# Designing an antibody against an ArsR/SmtB family regulator

Our target was a metalloregulator ArsR/SmtB family transcription factor from Actinomycetota.

Target sequence: MPENVERRPRRVGARSAPALAAEGRPQIHRVKAEFFRAIGHPVRVRILELLRDGERSVGDLQAALTIDSSGTSQHLGALRKQGLLESRREGTSVYYRVKDPRTFQLLEVARQILTGHFEDHQAILGELSRTEPSSPRGKDGK

Starting Fv, with heavy chain (HC) and light chain (LC) each numbered sequentially: VH: QVQLQESGPGLVKPSQTLSLTCSFSGFSLSTSGVGVGWIRQPSGKGLEWLAHISNLDNKDYNPSLKSRLTISKDTSKNQVSLKITSVTAADTAVYFCAHSRRFPYSFQYWGQGTLVTVSS VL: DIQMTQSTSSLSASVGDRVTITCRASQSIKYDFNWYQQKPGKAVKLLIYYAFLLRSGVPSRFSGSGSGTDYTLTISSLQQEDFATYFCQQGYSPPLTFGQGTKLEIK

Predicted starting complex, target first:
Amino acid sequence: MPENVERRPRRVGARSAPALAAEGRPQIHRVKAEFFRAIGHPVRVRILELLRDGERSVGDLQAALTIDSSGTSQHLGALRKQGLLESRREGTSVYYRVKDPRTFQLLEVARQILTGHFEDHQAILGELSRTEPSSPRGKDGK
Amino acid sequence: QVQLQESGPGLVKPSQTLSLTCSFSGFSLSTSGVGVGWIRQPSGKGLEWLAHISNLDNKDYNPSLKSRLTISKDTSKNQVSLKITSVTAADTAVYFCAHSRRFPYSFQYWGQGTLVTVSS
Amino acid sequence: DIQMTQSTSSLSASVGDRVTITCRASQSIKYDFNWYQQKPGKAVKLLIYYAFLLRSGVPSRFSGSGSGTDYTLTISSLQQEDFATYFCQQGYSPPLTFGQGTKLEIK
């Protein structure tokens, strides 16, 4: 009886029903990590940006991304798998839209964090330039 | 730069057919996700959606007027037309056409509107 | 059909005031919701789409919030040019429907 026995493991560690139900949940940090991994690619960020004003066909996305059709399908698939996109068919075309537009709020917060980081870098670099001559350029007087 | 302009007869007698044309520039109805909608506004009242046509020639009509409405497009002329049959005084309104994106539907650019009066 | 209700038909306010305009959908439309501004003699202008996304070129004093059935347009500090009629609209499914409008008048 090969397969059916494997589907019903009897674990000694099987606890009371409340503890087993709690352990049956996915760990949230891993779910979040997969979600961010799906976004964490330049092409996929660009796809999300292109969809800001509503749905676009796969063909329009492919043309705007200037990548081949297999690469486009892979990126759209990765985003769809994580629930970031949904699709529909109309005629011979497949259209994608962002499933939850709070995705655009997430991207905006990311932009704000990055902008603040660059501004801090510029302030630090400005302080270094004002307080230390970067090289011994003492040809001029002292 | 996107522009739309409505043209129509101004005055129409009851029971006749009202014909409206939307001429536009700055976008093409060959672009995916793009469409044109018609919206009207009777004097001192709100906006009423009438019809929508997509780049794929999918047509949606306001069901309260559906039997009287016909929307069509001519992509090569950058025009969309709306016909309303058997008009009455209740069809007196300013008529707008608007560029749209779908799912969700939003009307991103509107014409200035054209007044149509139905009167004997 | 999805009905959109703006319970206030007119509002009087002064320049500098914070103004809120509300709209309710008869069923959940999630974020498929828009705000428009209409002034006499001008084209209707889309202000906010996806309930909260500010359209390019719209001043930052405008903001939108809400999801599901209840939506709000806020003008944080009213300017002279903001006196207009504001319409909400559901973009979820045909038949597309608008609220009846809220006219914002100078006090």

Every structure and binding effect you will meet here was predicted by computation, and none was measured in an experiment.

## Around target Pro101

The first trial changed LC Phe52 to Trp. The phenylalanine, in CDR-L2, rested against target Pro101, Arg102 and Gln105. The variant's predicted affinity came out about even with that of the starting design, which remained the incumbent, our best design so far. Tryptophan met the same residues, so its larger ring apparently added little.

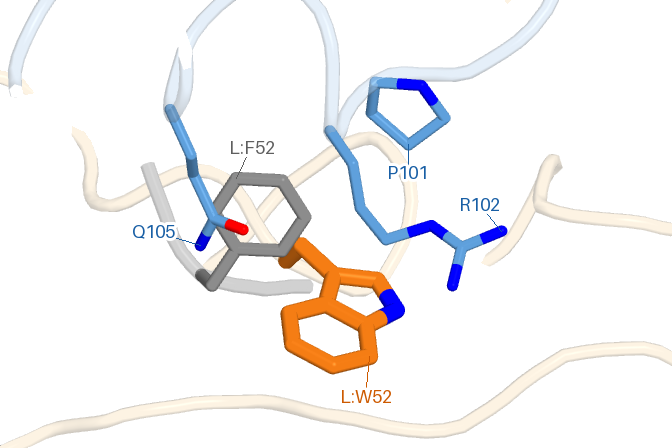
LC Phe52 to Trp, with the old side chain in gray, the new one in orange, and target Pro101, Arg102 and Gln105 in blue. Dashes in these pictures mark polar contacts in a single prediction; some don't hold up in repeat predictions, and the text doesn't count them.

In the same loop, the second trial took LC Tyr50 to Arg. The tyrosine lay against target Pro101 and Phe104. Following this mutation, the target was predicted to be bound about as well as by the incumbent, so tyrosine stayed. Arginine gave up Phe104 and hydrogen-bonded to the backbone of target Val98 and Lys99, but also brought its positive charge near target Arg97. Those effects may have cancelled.

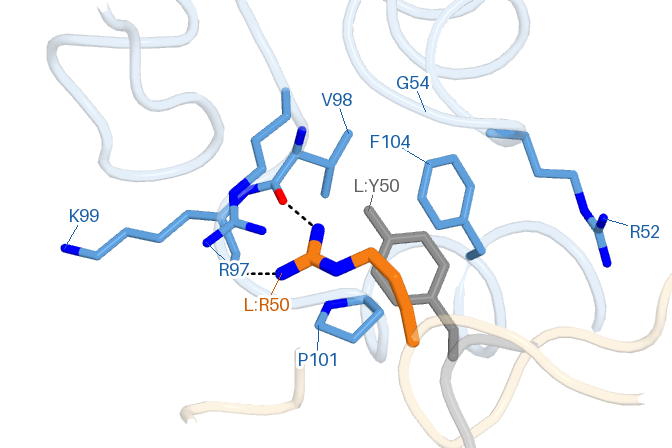
LC Tyr50 to Arg beside target Arg97, Val98, Lys99, Pro101 and Phe104.

The third trial, LC Tyr50 to Trp, enlarged that same ring over target Pro101 and Phe104. Predicted binding was impaired. Tryptophan kept both contacts, but across the interface HC Arg102 lost its salt bridges to target Glu55 and Glu90. Perhaps the added bulk shifted how the whole antibody sat.

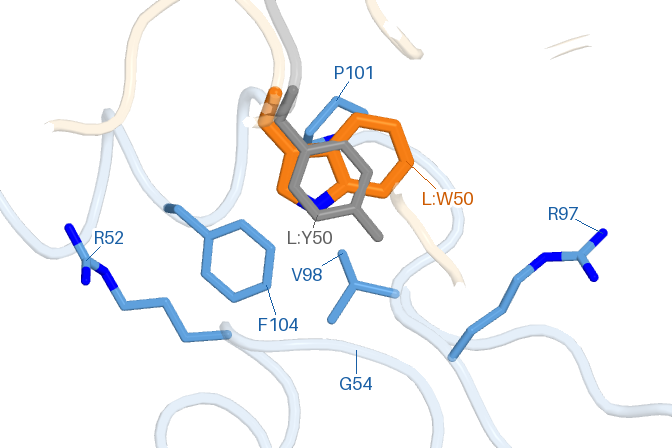
LC Tyr50 to Trp beside target Arg97, Pro101 and Phe104.

The fourth trial combined HC Asn55 to Ile with LC Phe52 to Asn. The original asparagine, in CDR-H2, only grazed target Tyr95, while the phenylalanine covered target Pro101, Arg102 and Gln105. The prediction was a large regression from the incumbent. The variant could not be placed reliably on the target, leaving no new contacts to interpret. Losing nonpolar packing was a plausible cause, but we could not separate the two mutations.

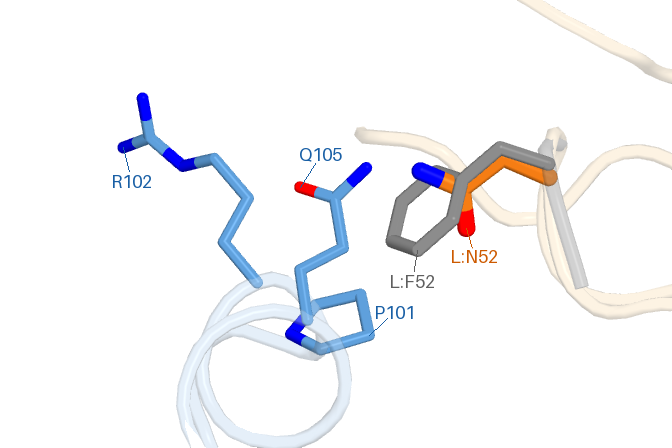
LC Phe52 to Asn, overlaid on the earlier design's pose, near target Pro101, Arg102 and Gln105.

The fifth trial changed LC Tyr31 to Val in CDR-L1. This tyrosine leaned on target Pro101 and Arg102 and hydrogen-bonded to the latter. In the variant, the modelled interaction was greatly weakened. Again the binding arrangement was uncertain, but here a single mutation was responsible. Valine is short and branched, and probably could not supply the ring's reach and packing.

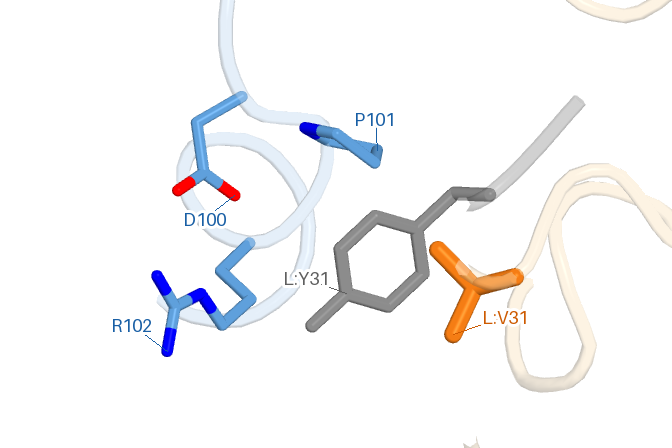
LC Tyr31 to Val near target Asp100, Pro101 and Arg102.

## The charged strands and their flanks

Still working from the starting design, the sixth trial took HC Phe103 to Arg in CDR-H3. The phenylalanine sat against target Glu55 and Arg88. The variant's predicted affinity came out ahead, and it became the incumbent.

Arginine kept that packing, formed salt bridges with target Glu55 and Glu86, and reached target Arg97, to which its backbone hydrogen-bonded. Next door, HC Arg102 gained a backbone-to-backbone hydrogen bond with target Glu55. Notice that target Arg88 and Arg97 were close enough to repel the new charge. Pairing with the glutamates, along with the added contacts, seemingly outweighed that cost.

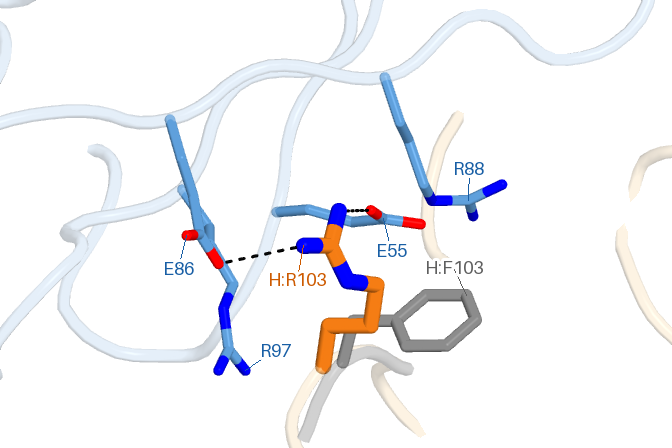
HC Phe103 to Arg among target Glu55, Glu86, Arg88 and Arg97.

The seventh trial paired HC Leu56 to Ile with LC Phe52 to Tyr. The leucine, in CDR-H2, touched target Glu90, and the phenylalanine still faced target Pro101, Arg102 and Gln105. Following these mutations, the target was predicted to be bound better, and both were carried forward. Each new side chain kept its predecessor's partners, while LC Tyr50 traded target Phe104 for hydrogen bonds to the backbone of target Val98 and Lys99. A subtle reseating may have helped, though neither mutation could be credited alone.

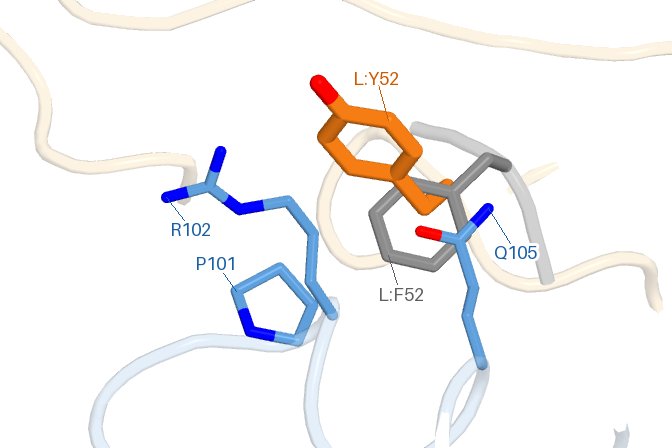
LC Phe52 to Tyr beside target Pro101, Arg102 and Gln105.

The eighth trial changed HC Arg102 to His and HC Arg103 to Met. Both arginines formed salt bridges with target Glu55; the first also paired with target Glu90, and the second with target Glu86. Computed binding was severely impaired. Both replacements still touched Glu55, and methionine touched target Arg97, but those salt bridges were gone. Methionine is neutral and histidine mostly so, which suggested that packing could not substitute for charge here.

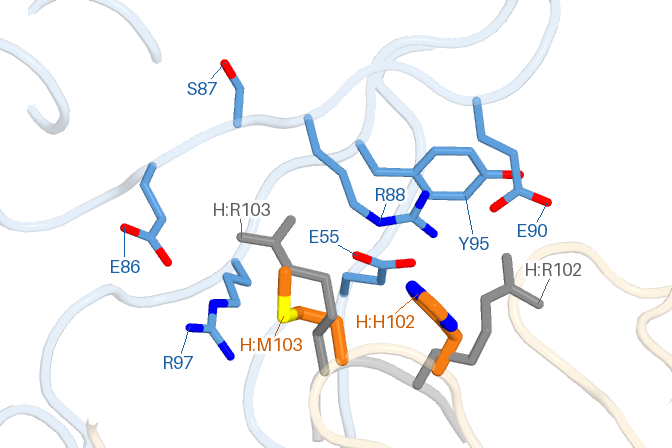
HC Arg102 to His and HC Arg103 to Met among target Glu55, Glu86, Arg88, Glu90 and Arg97.

The ninth trial combined HC Arg102 to His with LC Tyr31 to Phe. The arginine bridged target Glu55 and Glu90, while the tyrosine lay on target Asp100 and Pro101 and hydrogen-bonded to target Asp100 and Arg102. This pair was a predicted regression from the incumbent. Histidine scarcely reached Glu55, and phenylalanine kept the packing without the hydrogen bonds. Either loss could have mattered. The setback was milder than in the eighth trial, possibly because HC Arg103 remained.

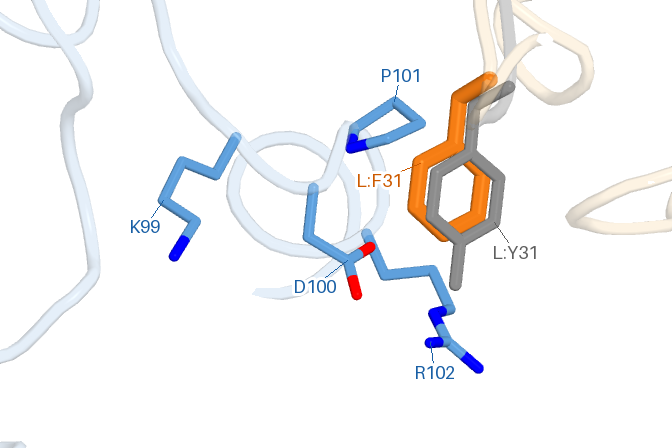
LC Tyr31 to Phe beside target Asp100, Pro101 and Arg102.

The tenth trial took LC Tyr52 to Leu, replacing the ring that lay on target Pro101, Arg102 and Gln105. In this variant the modelled interaction was strengthened, and leucine joined the incumbent. It kept target Pro101 and Gln105 but let go of target Arg102, while neighbouring LC Leu53 gained contact with Pro101. An aromatic ring was evidently dispensable, and a smaller nonpolar side chain may have let the loop settle around the proline.

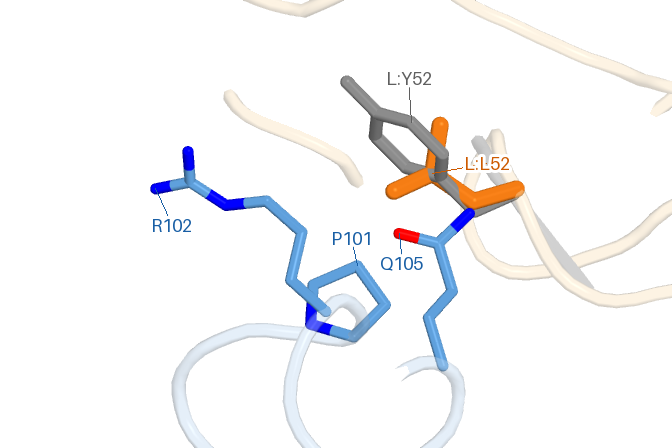
LC Tyr52 to Leu beside target Pro101, Arg102 and Gln105.

## Along target Arg52 to Ser57

The eleventh trial changed HC Arg101 to Lys in CDR-H3. The arginine ran along target Asp53 and Gly54 and hydrogen-bonded to the backbone of target Gly54 and Glu55, despite nearby target Arg56. The variant's predicted affinity came out behind the incumbent's. Lysine only brushed Asp53, and the hydrogen bonds disappeared. Because the charge was unchanged, the likely loss was arginine's reach and its flat guanidinium group, which can donate several hydrogen bonds.

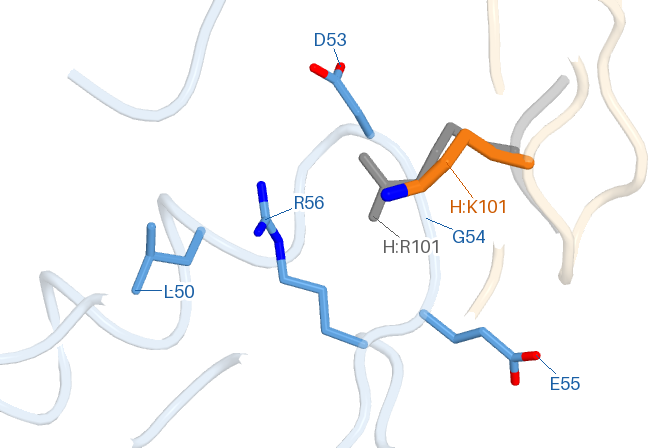
HC Arg101 to Lys beside target Asp53, Gly54, Glu55 and Arg56.

The twelfth trial made two CDR-L2 mutations, LC Leu53 to Ile and LC Ser56 to Phe. The leucine nestled among target Arg52, Pro101 and Phe104, whereas the serine had no lasting contact. Following these mutations, the target was predicted to be bound worse than by the incumbent. Isoleucine kept the same partners, and phenylalanine found no stable one. The contacts did not explain this result.

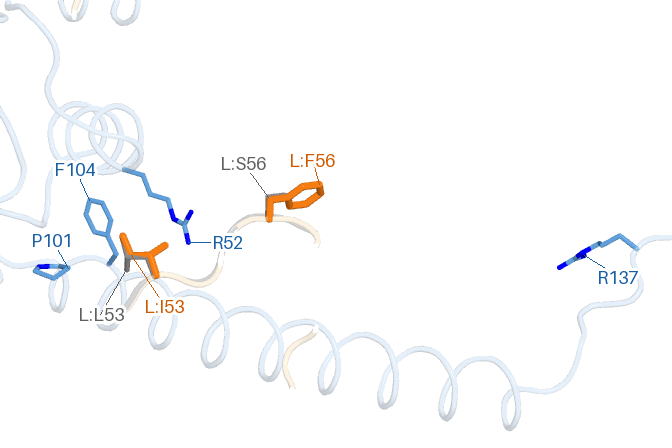
LC Leu53 to Ile and LC Ser56 to Phe, with target Arg52, Pro101, Phe104 and Arg137.

The thirteenth trial took HC Arg101 to Val, again replacing the side chain that held the backbone of target Gly54 and Glu55. Predicted binding was impaired. Valine made only glancing contact with target Asp53, and HC Ser32 and HC Arg102 lost hydrogen bonds to the target's backbone too. Together with the lysine result, this suggested that arginine helped hold the heavy chain against this loop.

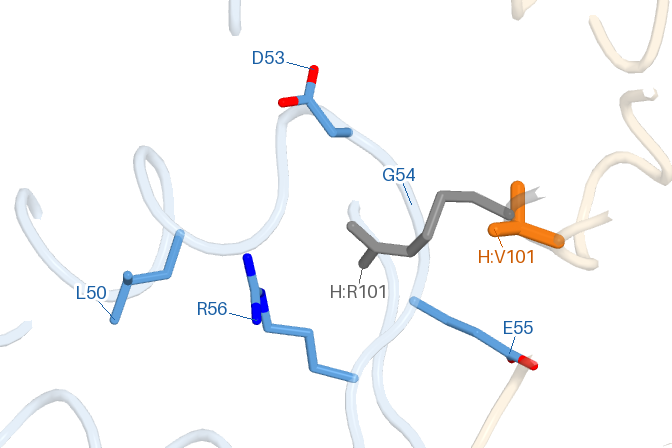
HC Arg101 to Val beside target Asp53, Gly54, Glu55 and Arg56.

## Along target Arg97 to Arg102

The fourteenth trial combined HC Asn58 to Asp, in CDR-H2, with LC Tyr31 to Asn. The original asparagine skimmed target Glu90, and the tyrosine covered target Asp100 and Pro101 while hydrogen-bonding to target Arg102. The computed result was a regression from the incumbent. Aspartate put a negative charge near Glu90, and the new asparagine retained only Pro101. Repulsion, the missing tyrosine, or both could have been responsible.

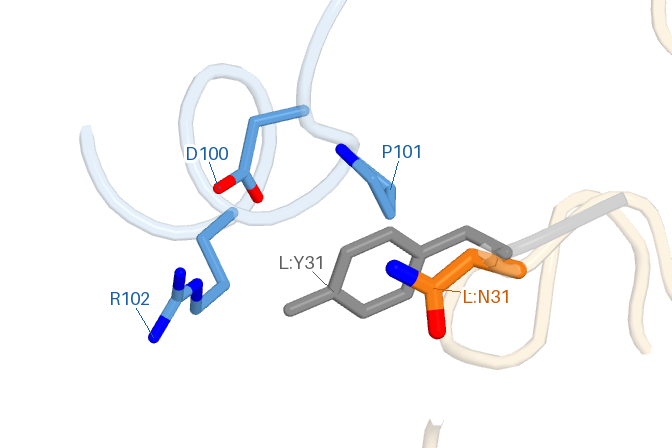
LC Tyr31 to Asn beside target Asp100, Pro101 and Arg102.

The fifteenth trial changed LC Tyr50 to Asp. By now the tyrosine touched target Pro101 and hydrogen-bonded to the backbone of target Val98 and Lys99. In this variant the predicted interaction was weakened. Aspartate kept the proline contact but lost those bonds. It was probably too short, and unlike tyrosine or arginine, a charged aspartate side chain cannot donate a hydrogen bond.

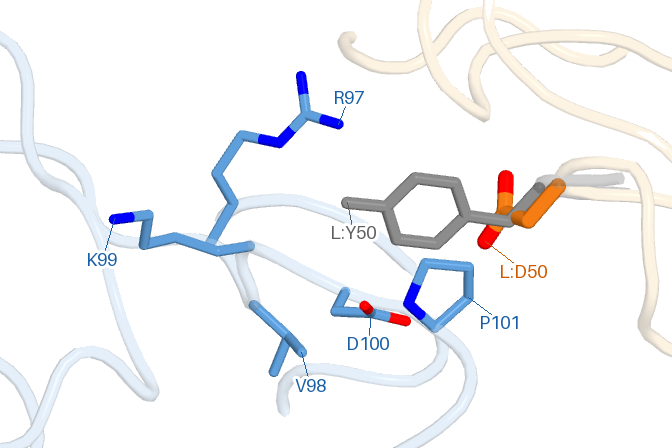
LC Tyr50 to Asp beside target Val98, Lys99, Asp100 and Pro101.

## Beside target Glu90 and Asp53

The sixteenth trial took HC Ile56 to Pro, where isoleucine rested on target Glu90. Predicted affinity came out roughly even, and the incumbent stayed. Proline made only faint contact with target Glu90 and Tyr95, so packing at this position probably contributed little.

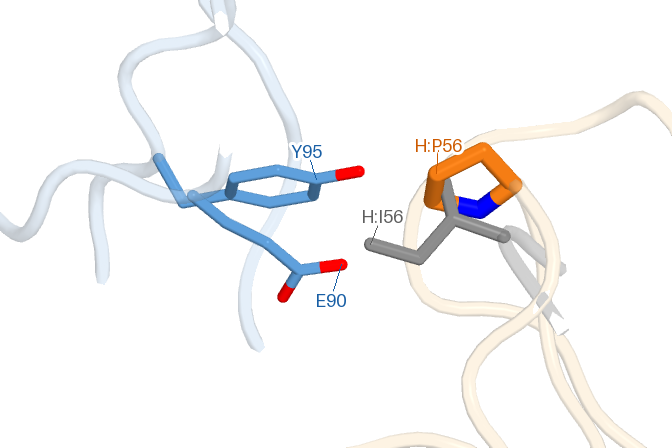
HC Ile56 to Pro beside target Glu90 and Tyr95.

The seventeenth trial paired HC Asn58 to Arg with LC Tyr49 to Asn. The original asparagine hardly met target Glu90, while the tyrosine, a framework residue, both packed against and hydrogen-bonded to target Arg52 and Asp53. Following these mutations, the target was expected to be bound about as well as before, and neither was kept. Both new side chains made only marginal contact, but LC Arg55 gained a salt bridge to target Asp53, which may have compensated.

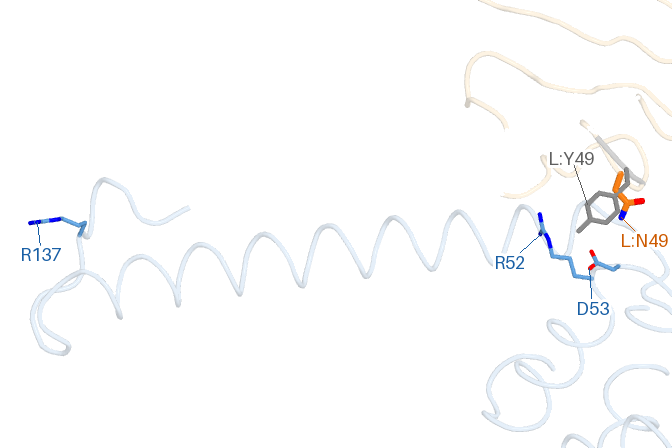
LC Tyr49 to Asn, with target Arg52, Asp53 and Arg137.

## The whole interface

The best design was the one from the tenth trial, carrying HC Leu56 to Ile, HC Phe103 to Arg and LC Phe52 to Leu. It was predicted to bind far better than the starting design, with a confidently modelled interface.

Final sequence: VH: QVQLQESGPGLVKPSQTLSLTCSFSGFSLSTSGVGVGWIRQPSGKGLEWLAHISNIDNKDYNPSLKSRLTISKDTSKNQVSLKITSVTAADTAVYFCAHSRRRPYSFQYWGQGTLVTVSS VL: DIQMTQSTSSLSASVGDRVTITCRASQSIKYDFNWYQQKPGKAVKLLIYYALLLRSGVPSRFSGSGSGTDYTLTISSLQQEDFATYFCQQGYSPPLTFGQGTKLEIK

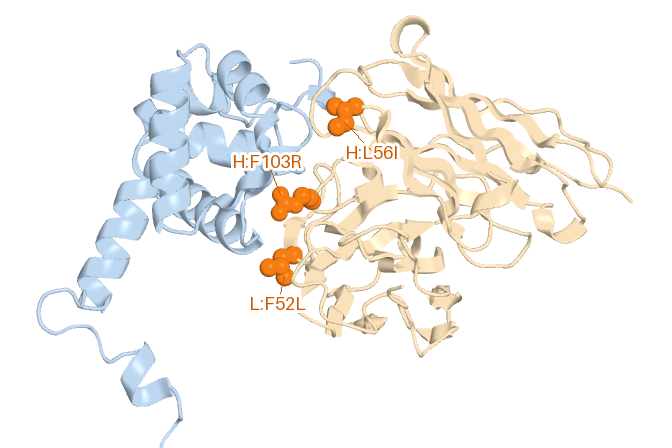
The final complex, with the target in pale blue, the binder in pale orange, and side chains that differ from the start as orange spheres.

So what did this target want? In CDR-H3, the predictions favored a run of arginines with different jobs. HC Arg101 held the backbone of target Gly54 and Glu55, while HC Arg102 and Arg103 together paired with target Glu55, Glu86 and Glu90.

Around target Pro101, they favored packing combined with hydrogen bonds: tyrosine at LC 31, a long hydrogen-bond donor such as tyrosine or arginine at LC 50, and leucine at LC 52 beside the original LC Leu53. HC Ser32 against target Ser57 and Asp60, and LC Asp32 against target Arg97, added polar contacts that were never tested by mutation. HC 56 appeared more forgiving.

The changes to avoid, by these predictions, were shortening or neutralizing the CDR-H3 arginines, putting a small side chain at LC 31, and placing tryptophan or aspartate at LC 50. Even lysine in place of HC Arg101 reduced modelled binding, a reminder that matching a charge does not guarantee matching its reach and hydrogen bonds.